Substitutions in a minibinder directed at FMN reductase

The target is FMN reductase from Hyphomicrobiales.

Target sequence: MKEPRIVGISGNARRPSKTRALVCTVAERIAQRHGFTVDLFDLVDLGPSVETTREEASKETTRVLEAIEGADALIVGTPVYKGAYAGLLKHLFDLIDPLALKDRPVLLTAVGGGQRHSLIIEHHLRPLFGFFEALTIPTGVYASEQDVADGKVSDTAINARIDHAVDQLGVIIRTEAFRAA

The 92-residue starting binder: GSFLRFFRVEVSEEAAKYIEKLFKEKGTPVYIYDDDDDYEIEVEDVEKEDGNYYLLVKYEDDDDDDDDDEDDTDEARKAIKEIFDEYEKDRQ

Structure prediction before any mutation:
């Protein structure tokens, strides 16, 4: 049986990034707890610009779009910018085939300046993936910037929430992988 | 561009204990080099599950490789196991 392929996409345009660190932490946890392989991209991997149409997409952008569309599940992470998700992350998903993510498991994460932004996942990210009819994992993971240091998530409650989300994802992935065989 | 790949590798109890010793001596993560020096293996953690020991590996993949699909991960797992098998023989 072919191993499930998980893709993480982090909406940071620069490194280092606390958003990328959170997505990395989730990716590590998936590999640790389920033995799945996770590939992680960010907007730096698209190169210096984001194209206006799929036909004009660079080789770098096309690779990331194809990785997202071909993944058995996604991890999506965004910084909170102006009370919303990153605009360049939205643009990347504007280029995704509207039918490509139907029934795709998606784990949602975000990093913001304070806990008052914790509903960014429910108010902005989840509706976006609802358009795609994706199977968004009910447990979203929000971290404040102070909870992410040196590439690590130290807070016990956030780590427990990551575990819960990762467990939910694992159940769905194993069910989908069985049916796709 | 390059991307990150995360996976785990089953190892012996002796290899796991050696990595835990290195964590104490050098901190985390620990870097392990192939004898051929083809790539650097970054070990983030050691886990025990149901009597088995695993290394959590972080790997930076070059996007120019033709074989960056599913088989690359299996080859990396095999290479990591061979490194630790050779290392344990040298300690005896």
């Amino acid at each position: 049986m072919k191993e499930p392929r998980i893709v993480g996409i982090s909406g940071n345009a620069r490194r280092p990034s606390k958003t990328r660190a959170l997505v990395c932490t989730v990716a590590e946890r998936i590999a640790q707890r389920h033995g799945f392989t996770v590939d992680l991209f960010d907007l730096v991997d698209l190169g210096p610009s984001v194209e206006t149409t799929r036909e004009e997409a660079s080789k770098e952008t096309t690779r990331v779009l194809e990785a997202i569309e071909g993944a058995d599940a996604l991890i999506v992470g965004t910084p909170v910018y102006k009370g919303a998700y990153a605009g360049l992350l939205k643009h990347l998903f504007d280029l995704i085939d509207p039918l490509a993510l139907k029934d795709r498991p998606v784990l949602l994460t975000a990093v913001g300046g304070g806990q008052r932004h914790s509903l960014i996942i429910e108010h902005h990210l989840r509706p976006l993936f609802g358009f795609f009819e994706a199977l968004t994992i009910p447990t979203g993971v929000y971290a404040s910037e102070q909870d992410v240091a040196d590439g690590k998530v130290s807070d016990t409650a956030i780590n427990a929430r990551i575990d819960h989300a990762v467990d939910q994802l694992g159940v769905i992935i194993r069910t989908e992988a069985f049916r796709a065989a | 561009g390059s991307f990150l790949r995360f996976f785990r590798v089953e190892v012996s109890e002796e290899a796991a204990k050696y990595i835990e010793k290195l964590f104490k001596e050098k901190g985390t993560p620990v870097y392990i080099y192939d004898d051929d020096d083809d790539y650097e293996i970054e070990v983030e953690d050691v886990e025990k599950e149901d009597g088995n020991y695993y290394l959590l590996v972080k790997y930076e993949d070059d996007d120019d490789d033709d074989d960056d699909d599913e088989d690359d991960t299996d080859e990396a797992r095999k290479a990591i196991k061979e490194i630790f098998d050779e290392y344990e023989k040298d300690r005896q």

All structures and outcomes described here are computed predictions, and none has been checked by experiment.

The first variant combines L4Y and R8K in the binder's first strand. Leu4 forms a backbone hydrogen bond with the target's Leu40, while Arg8 lies against target Gln32 and Gly35 and hydrogen-bonds to the Gln32 backbone. The pair is predicted to bind worse than the starting design, which remains the incumbent, the best design so far. No reliable pose emerges; either the bulkier tyrosine or the loss of arginine's guanidinium group could be responsible.

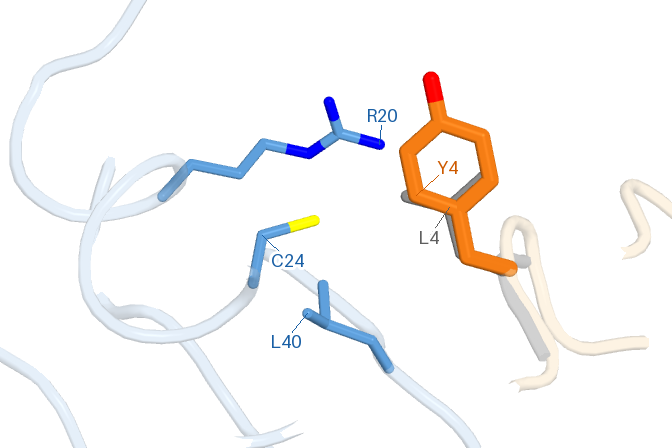
L4Y near target Arg20, Cys24 and Leu40, with the old side chain in gray, the new one in orange and target residues in blue. These views use one predicted model apiece and draw its polar contacts as dashes; the discussion ignores those that don't recur across predictions.

G1S alters the binder's N-terminal glycine, which grazes target Asp45 and Arg63. Predicted binding is essentially unchanged, and the incumbent stays. Ser1 only brushes target Asp45 and Glu60, apparently too lightly to matter.

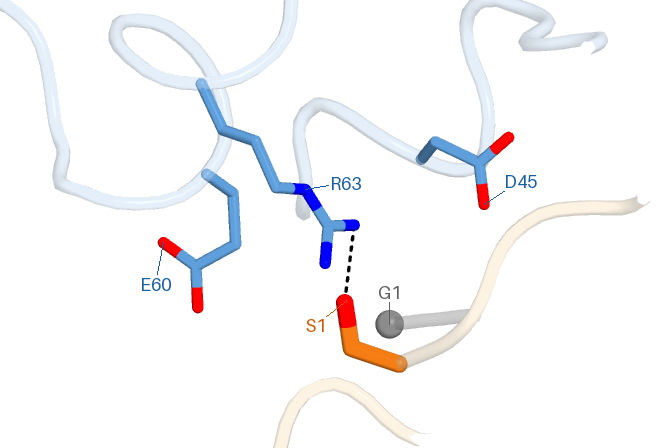
G1S with target Asp45, Glu60 and Arg63.

In the binder's third strand, E44Q neutralizes a glutamate lying near the like charge of target Glu28. The substitution is computed to be neutral and is not retained. Gln44 makes only slight contact with Glu28, and the original repulsion seems to cost little.

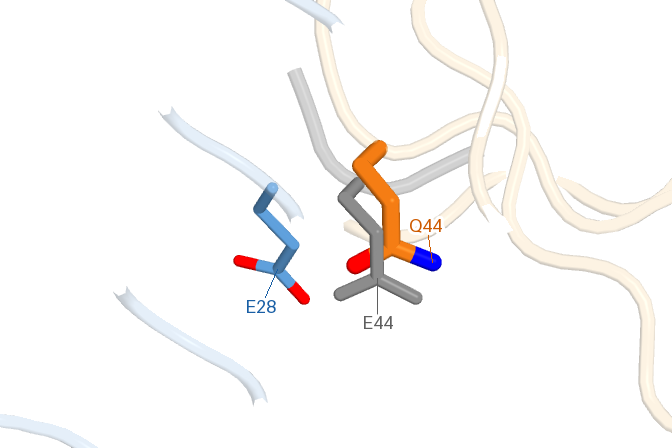
E44Q beside target Glu28.

The next variant pairs R5F with E70K. The binder's Arg5 rests on target Thr37 and forms a salt bridge with Asp39, despite lying near the target's own Arg5; binder Glu70, in a loop, has no stable contact. The combination is predicted to weaken binding greatly and is discarded. Its placement is uncertain, but phenylalanine cannot form the salt bridge, a plausible cause.

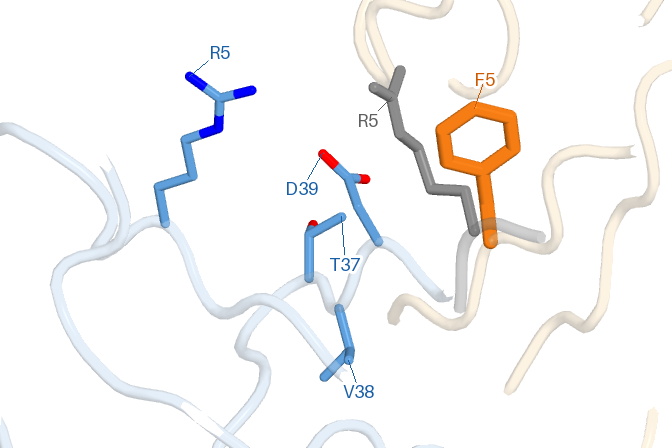
R5F among target Arg5, Thr37, Val38 and Asp39.

R5Y with E70N replaces the same salt-bridging arginine and loop glutamate. This variant is also predicted to bind far worse than the incumbent, and has no dependable pose. Tyrosine's hydroxyl probably cannot stand in for a positive charge, although the change at position 70 is not separated from it.

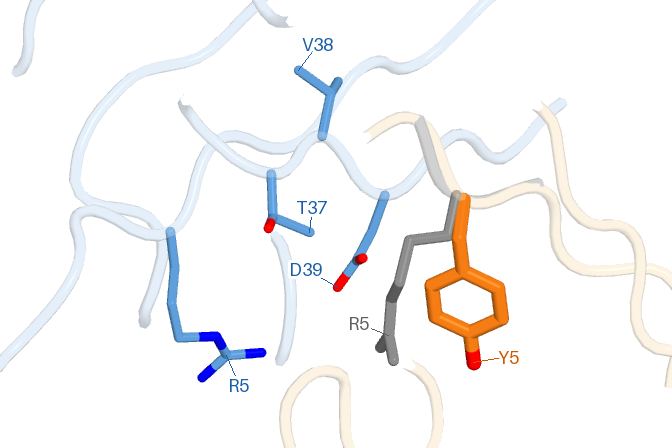
R5Y among target Arg5, Thr37, Val38 and Asp39.

G1I and L56E alter the lightly engaged terminus and a fourth-strand leucine that packs against target Glu28 and Gln32. Together they are computed to be unfavorable, so neither is kept. The binder cannot be placed with confidence, but a carboxylate at position 56 might be repelled by Glu28.

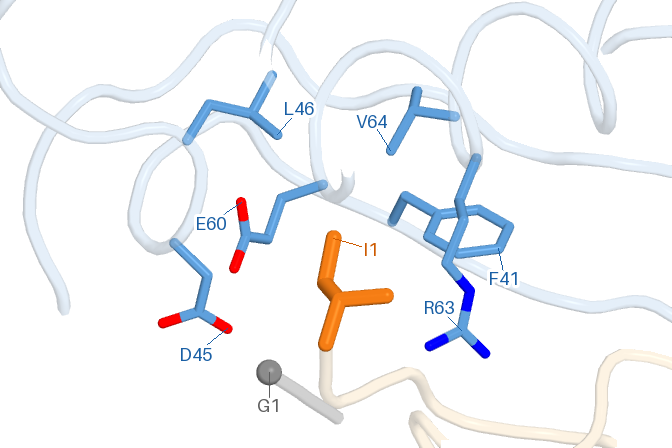
G1I with target Phe41, Asp45, Leu46, Glu60, Arg63 and Val64.

F6R is tested alongside D45S. The binder's Phe6 packs against Cys24, Ala27 and Glu28 of a target helix and against Leu40, and its backbone pairs with Val38; binder Asp45 merely grazes target Gln32. The variant is predicted to diminish binding sharply and is dropped. No credible pose results, perhaps because a charged side chain suits this largely nonpolar patch poorly.

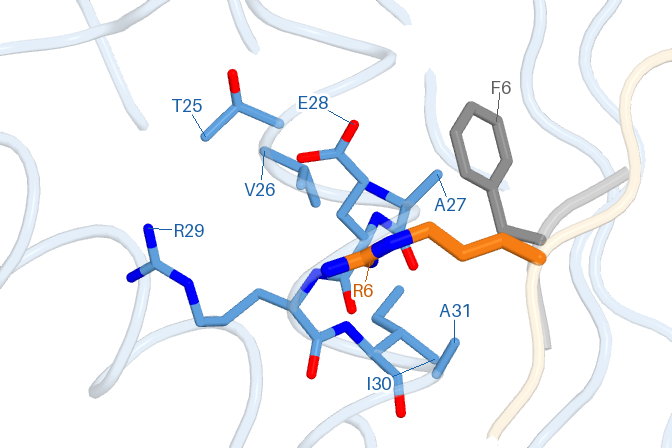
F6R, laid onto the earlier design's pose, beside target residues Thr25 to Ala31.

G1E and F3E introduce two acids, at the terminus and in place of a phenylalanine that lies on target Asp39 and Phe41. Binding is predicted to weaken, and the incumbent stands. The pose is unresolved, though losing an aromatic contact and adding negative charge near target Asp39 and Asp45 could both contribute.

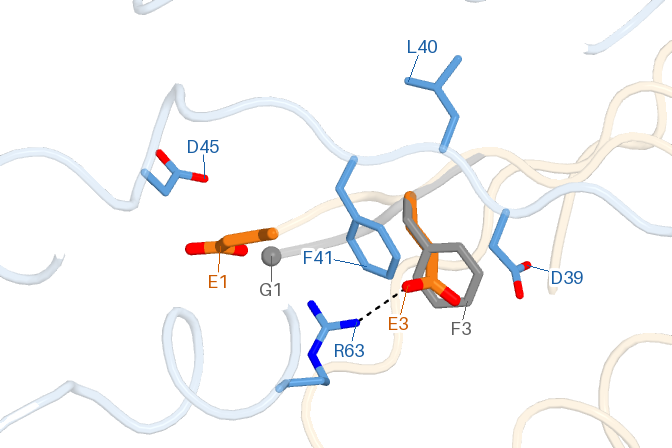
F3E and G1E with target Asp39, Leu40, Phe41, Asp45 and Arg63.

F6S with L56E replaces two hydrophobic binder residues that both touch the target helix at Glu28. The pair is computed to be strongly unfavorable and is rejected, with no trustworthy pose. Since the earlier variant containing L56E suffers less, loss of the Phe6 ring may add to the damage.

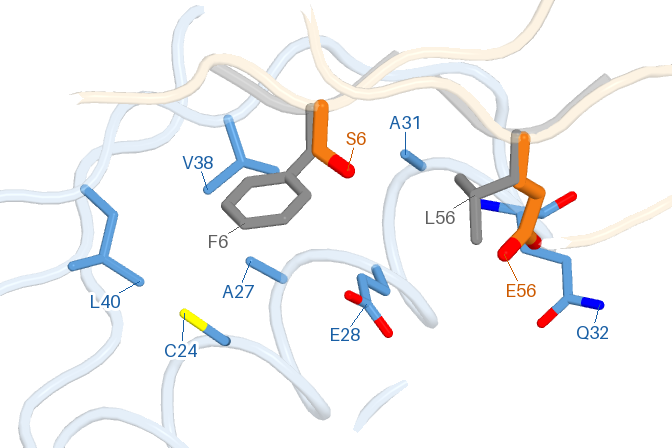
F6S and L56E, laid onto the earlier design's pose, with target Cys24, Ala27, Glu28, Gln32 and Leu40.

E47Y acts alone on a third-strand glutamate that touches and hydrogen-bonds to target Gln32. It is predicted to boost binding, and the variant becomes the incumbent. Tyr47 still packs on Gln32 but now hydrogen-bonds to its backbone, and binder Leu4 gains contact with target Arg20. The ring probably offers a broader packing surface while its hydroxyl preserves polar bonding.

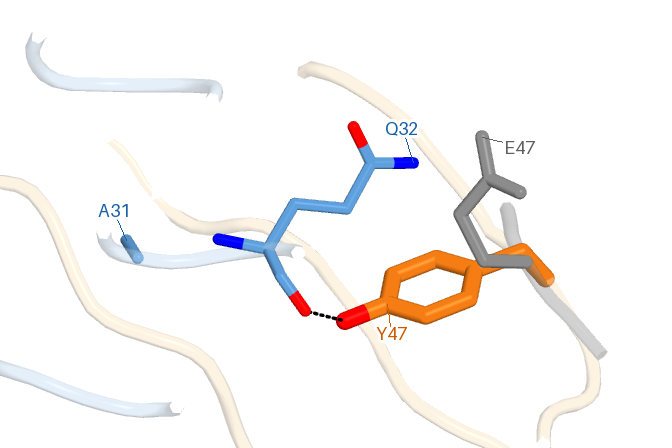
E47Y beside target Ala31 and Gln32.

On this background, F6P and L56A replace the phenylalanine paired with target Val38 and the leucine that now touches target Glu28, Ala31 and Gln32. The variant is predicted to bind much worse and is set aside. Its pose is uncertain, but both side chains shrink, and proline lacks the amide hydrogen used in strand pairing.

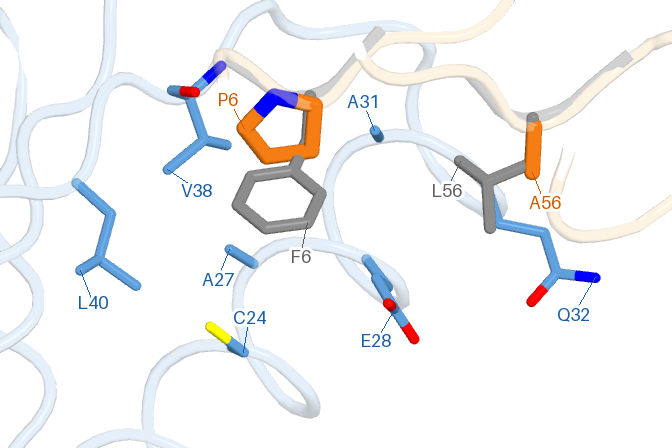
F6P and L56A, laid onto the earlier design's pose, with target Cys24, Ala27, Glu28, Ala31, Gln32 and Val38.

R5Y returns with Y47T, replacing the binder's partners for target Asp39 and Gln32. The two are computed to be highly unfavorable, leaving the incumbent in place. Tyr5 lies on Asp39 without a salt bridge, and Thr47 touches Gln32 without the hydrogen bond. Binder Phe3, Leu4 and Thr73 also lose contact with target Asp39, Arg20 and Thr37, respectively. The two missing polar links may loosen the wider interface.

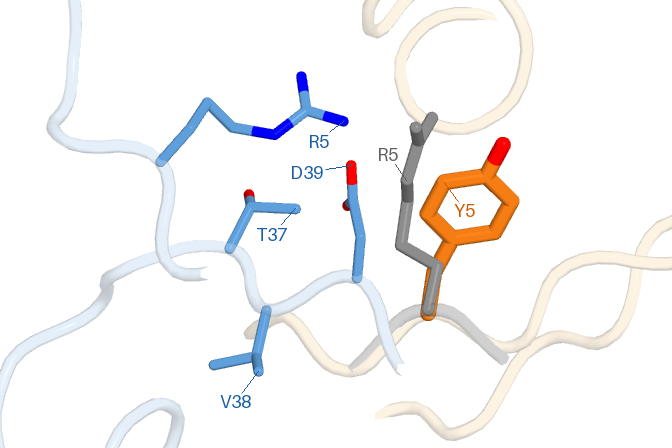
R5Y with target Arg5, Thr37, Val38 and Asp39.

D63L and D71L replace two binder loop aspartates that, in the incumbent, only skim target Arg63 and Arg5, respectively. The variant is predicted to bind better and takes over as incumbent. Leu63 packs against target Phe41, Glu60, Arg63 and Val64, with a backbone hydrogen bond to Arg63, whereas Leu71 makes no lasting contact. Binder Gly1 and Ser2 gain hydrogen bonds to target Glu60 and Arg15, and binder Glu70 forms a salt bridge with Arg63, although Thr73 loses its packing on target Thr37. Burial of Leu63 is the likeliest explanation, but neither substitution is tested alone.

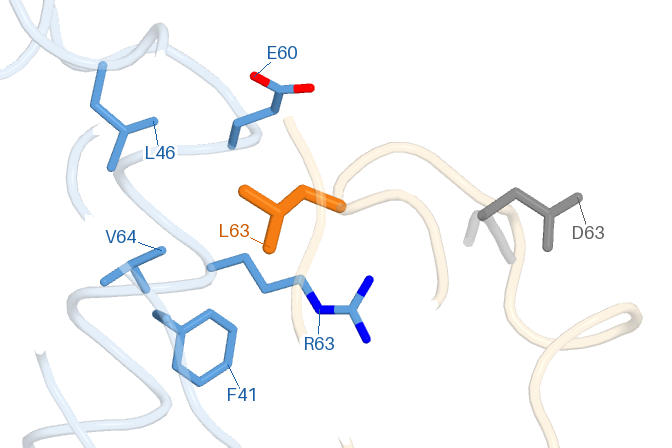
D63L, with the old binder laid onto the new pose, among target Phe41, Leu46, Glu60, Arg63 and Val64.

G1S is revisited now that the backbone of binder Gly1 hydrogen-bonds to target Glu60. Predicted binding stays about level, and glycine is retained. Ser1 bonds to target Asp45 instead, while binder Asp65 gains a backbone hydrogen bond to target Arg63 and Asp66 a salt bridge with target Lys59. These exposed interactions apparently bring little net benefit.

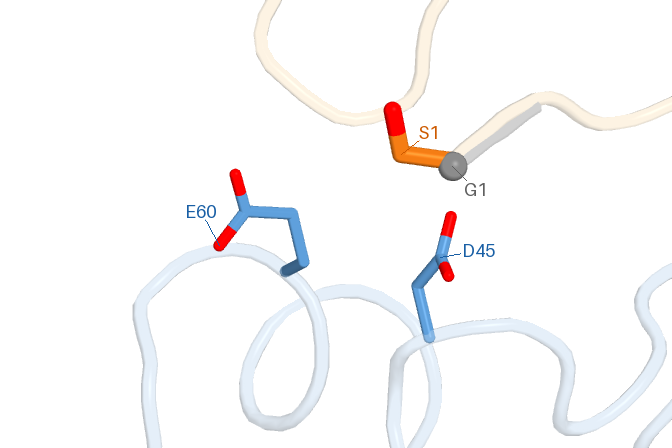
G1S with target Asp45 and Glu60.

D36E lengthens a binder loop residue with no regular target contact, and E49M replaces a third-strand glutamate at the fringe of target Gln32 and Arg33. The pair is predicted to strengthen binding, and both are carried forward. Met49 packs on Arg33, while Glu36 remains unengaged. Binder Asp65 gains a backbone hydrogen bond to target Arg63, and Leu56 loses contact with target Ala31. Methionine may suit the aliphatic stem of Arg33, though a contribution from D36E cannot be excluded.

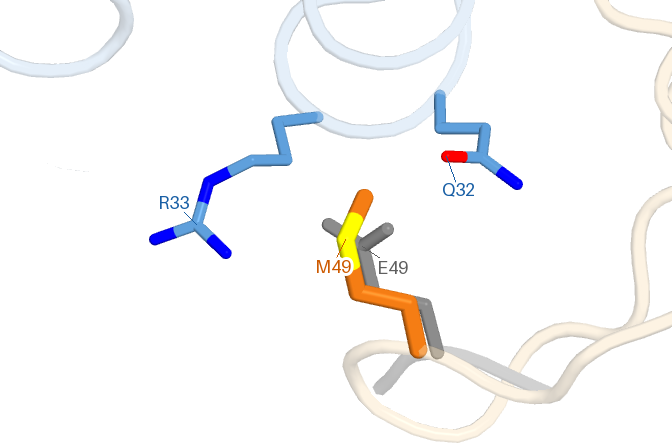
E49M beside target Gln32 and Arg33.

R5D and F6Y reverse the charge facing target Asp39 and add a hydroxyl to the ring lying on target Cys24, Ala27, Glu28 and Leu40. The variant is predicted to diminish binding severely and is not adopted. No convincing pose is found. Repulsion from Asp39 could suffice, so the tolerance for tyrosine at position 6 remains unknown.

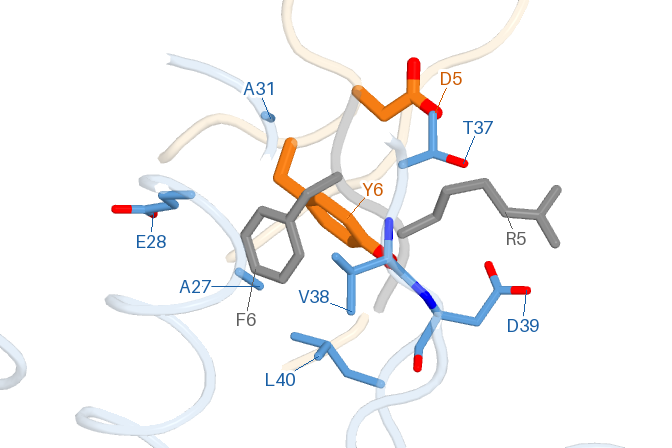
F6Y and R5D with target Ala27, Glu28, Ala31, Thr37, Val38, Asp39 and Leu40.

F6A removes that same ring, while L63F enlarges the binder leucine set against target Phe41, Glu60, Arg63 and Val64. The combination is predicted to bind worse, and the incumbent is kept. Ala6 preserves backbone pairing with target Val38 but none of the packing, and Phe63 loses both Val64 and the hydrogen bond to Arg63. Binder Ser2 and Leu4 disengage from target Arg15 and Arg20. New contacts from binder Phe7 to target Thr37 and from Lys58 to target Glu28, the latter including a salt bridge, seem insufficient to compensate.

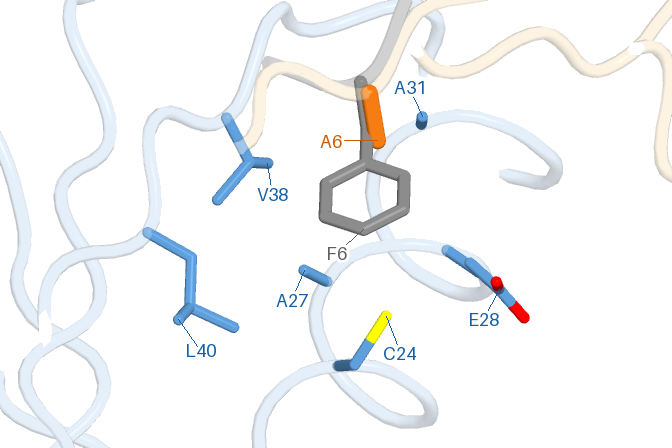
F6A with target Cys24, Ala27, Glu28, Ala31, Val38 and Leu40.

The best design overall carries D36E, E47Y, E49M, D63L and D71L. It is predicted to bind far better than the starting design, and its interface is modelled with confidence.

Final sequence: GSFLRFFRVEVSEEAAKYIEKLFKEKGTPVYIYDDEDDYEIEVEDVYKMDGNYYLLVKYEDDLDDDDDDELDTDEARKAIKEIFDEYEKDRQ

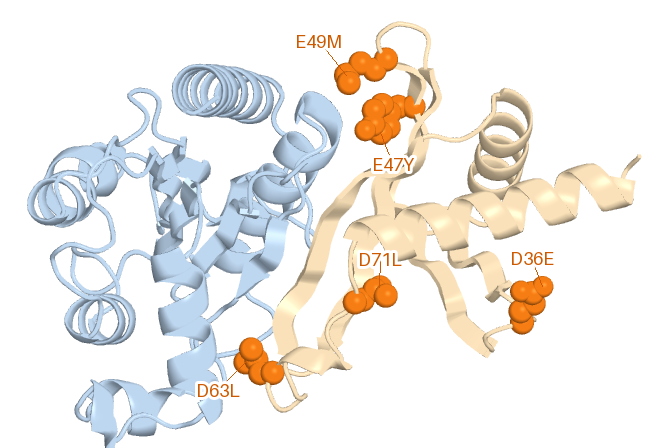
The final complex, with the target in pale blue, the binder in pale orange and side chains that differ from the start as orange spheres.

For this target, the predictions favor a binder strand that pairs with the Val38 to Leu40 backbone through binder positions 4 and 6. Along it, the preferred side chains are an aromatic at position 3 over target Phe41, arginine at 5 opposite target Asp39, and phenylalanine at 6 against target Cys24, Ala27 and Leu40. Leu4, Arg8 and Leu56 also appear worth keeping, although these positions, like the preceding ones, are only ever changed alongside another substitution.

Around this core, the predictions favor uncharged packing residues in place of certain acids: tyrosine at binder position 47 against target Gln32, the only gain traced to a single substitution, and probably leucine at 63 beside target Phe41 and Val64 and methionine at 49 on target Arg33. Serine at position 1 and glutamine at 44 make little computed difference. The changes to avoid, on these predictions, are removing the positive charge at position 5, putting a small, charged or proline residue at 6, and placing acids at 3 or 56, next to the target's Asp39 and Glu28.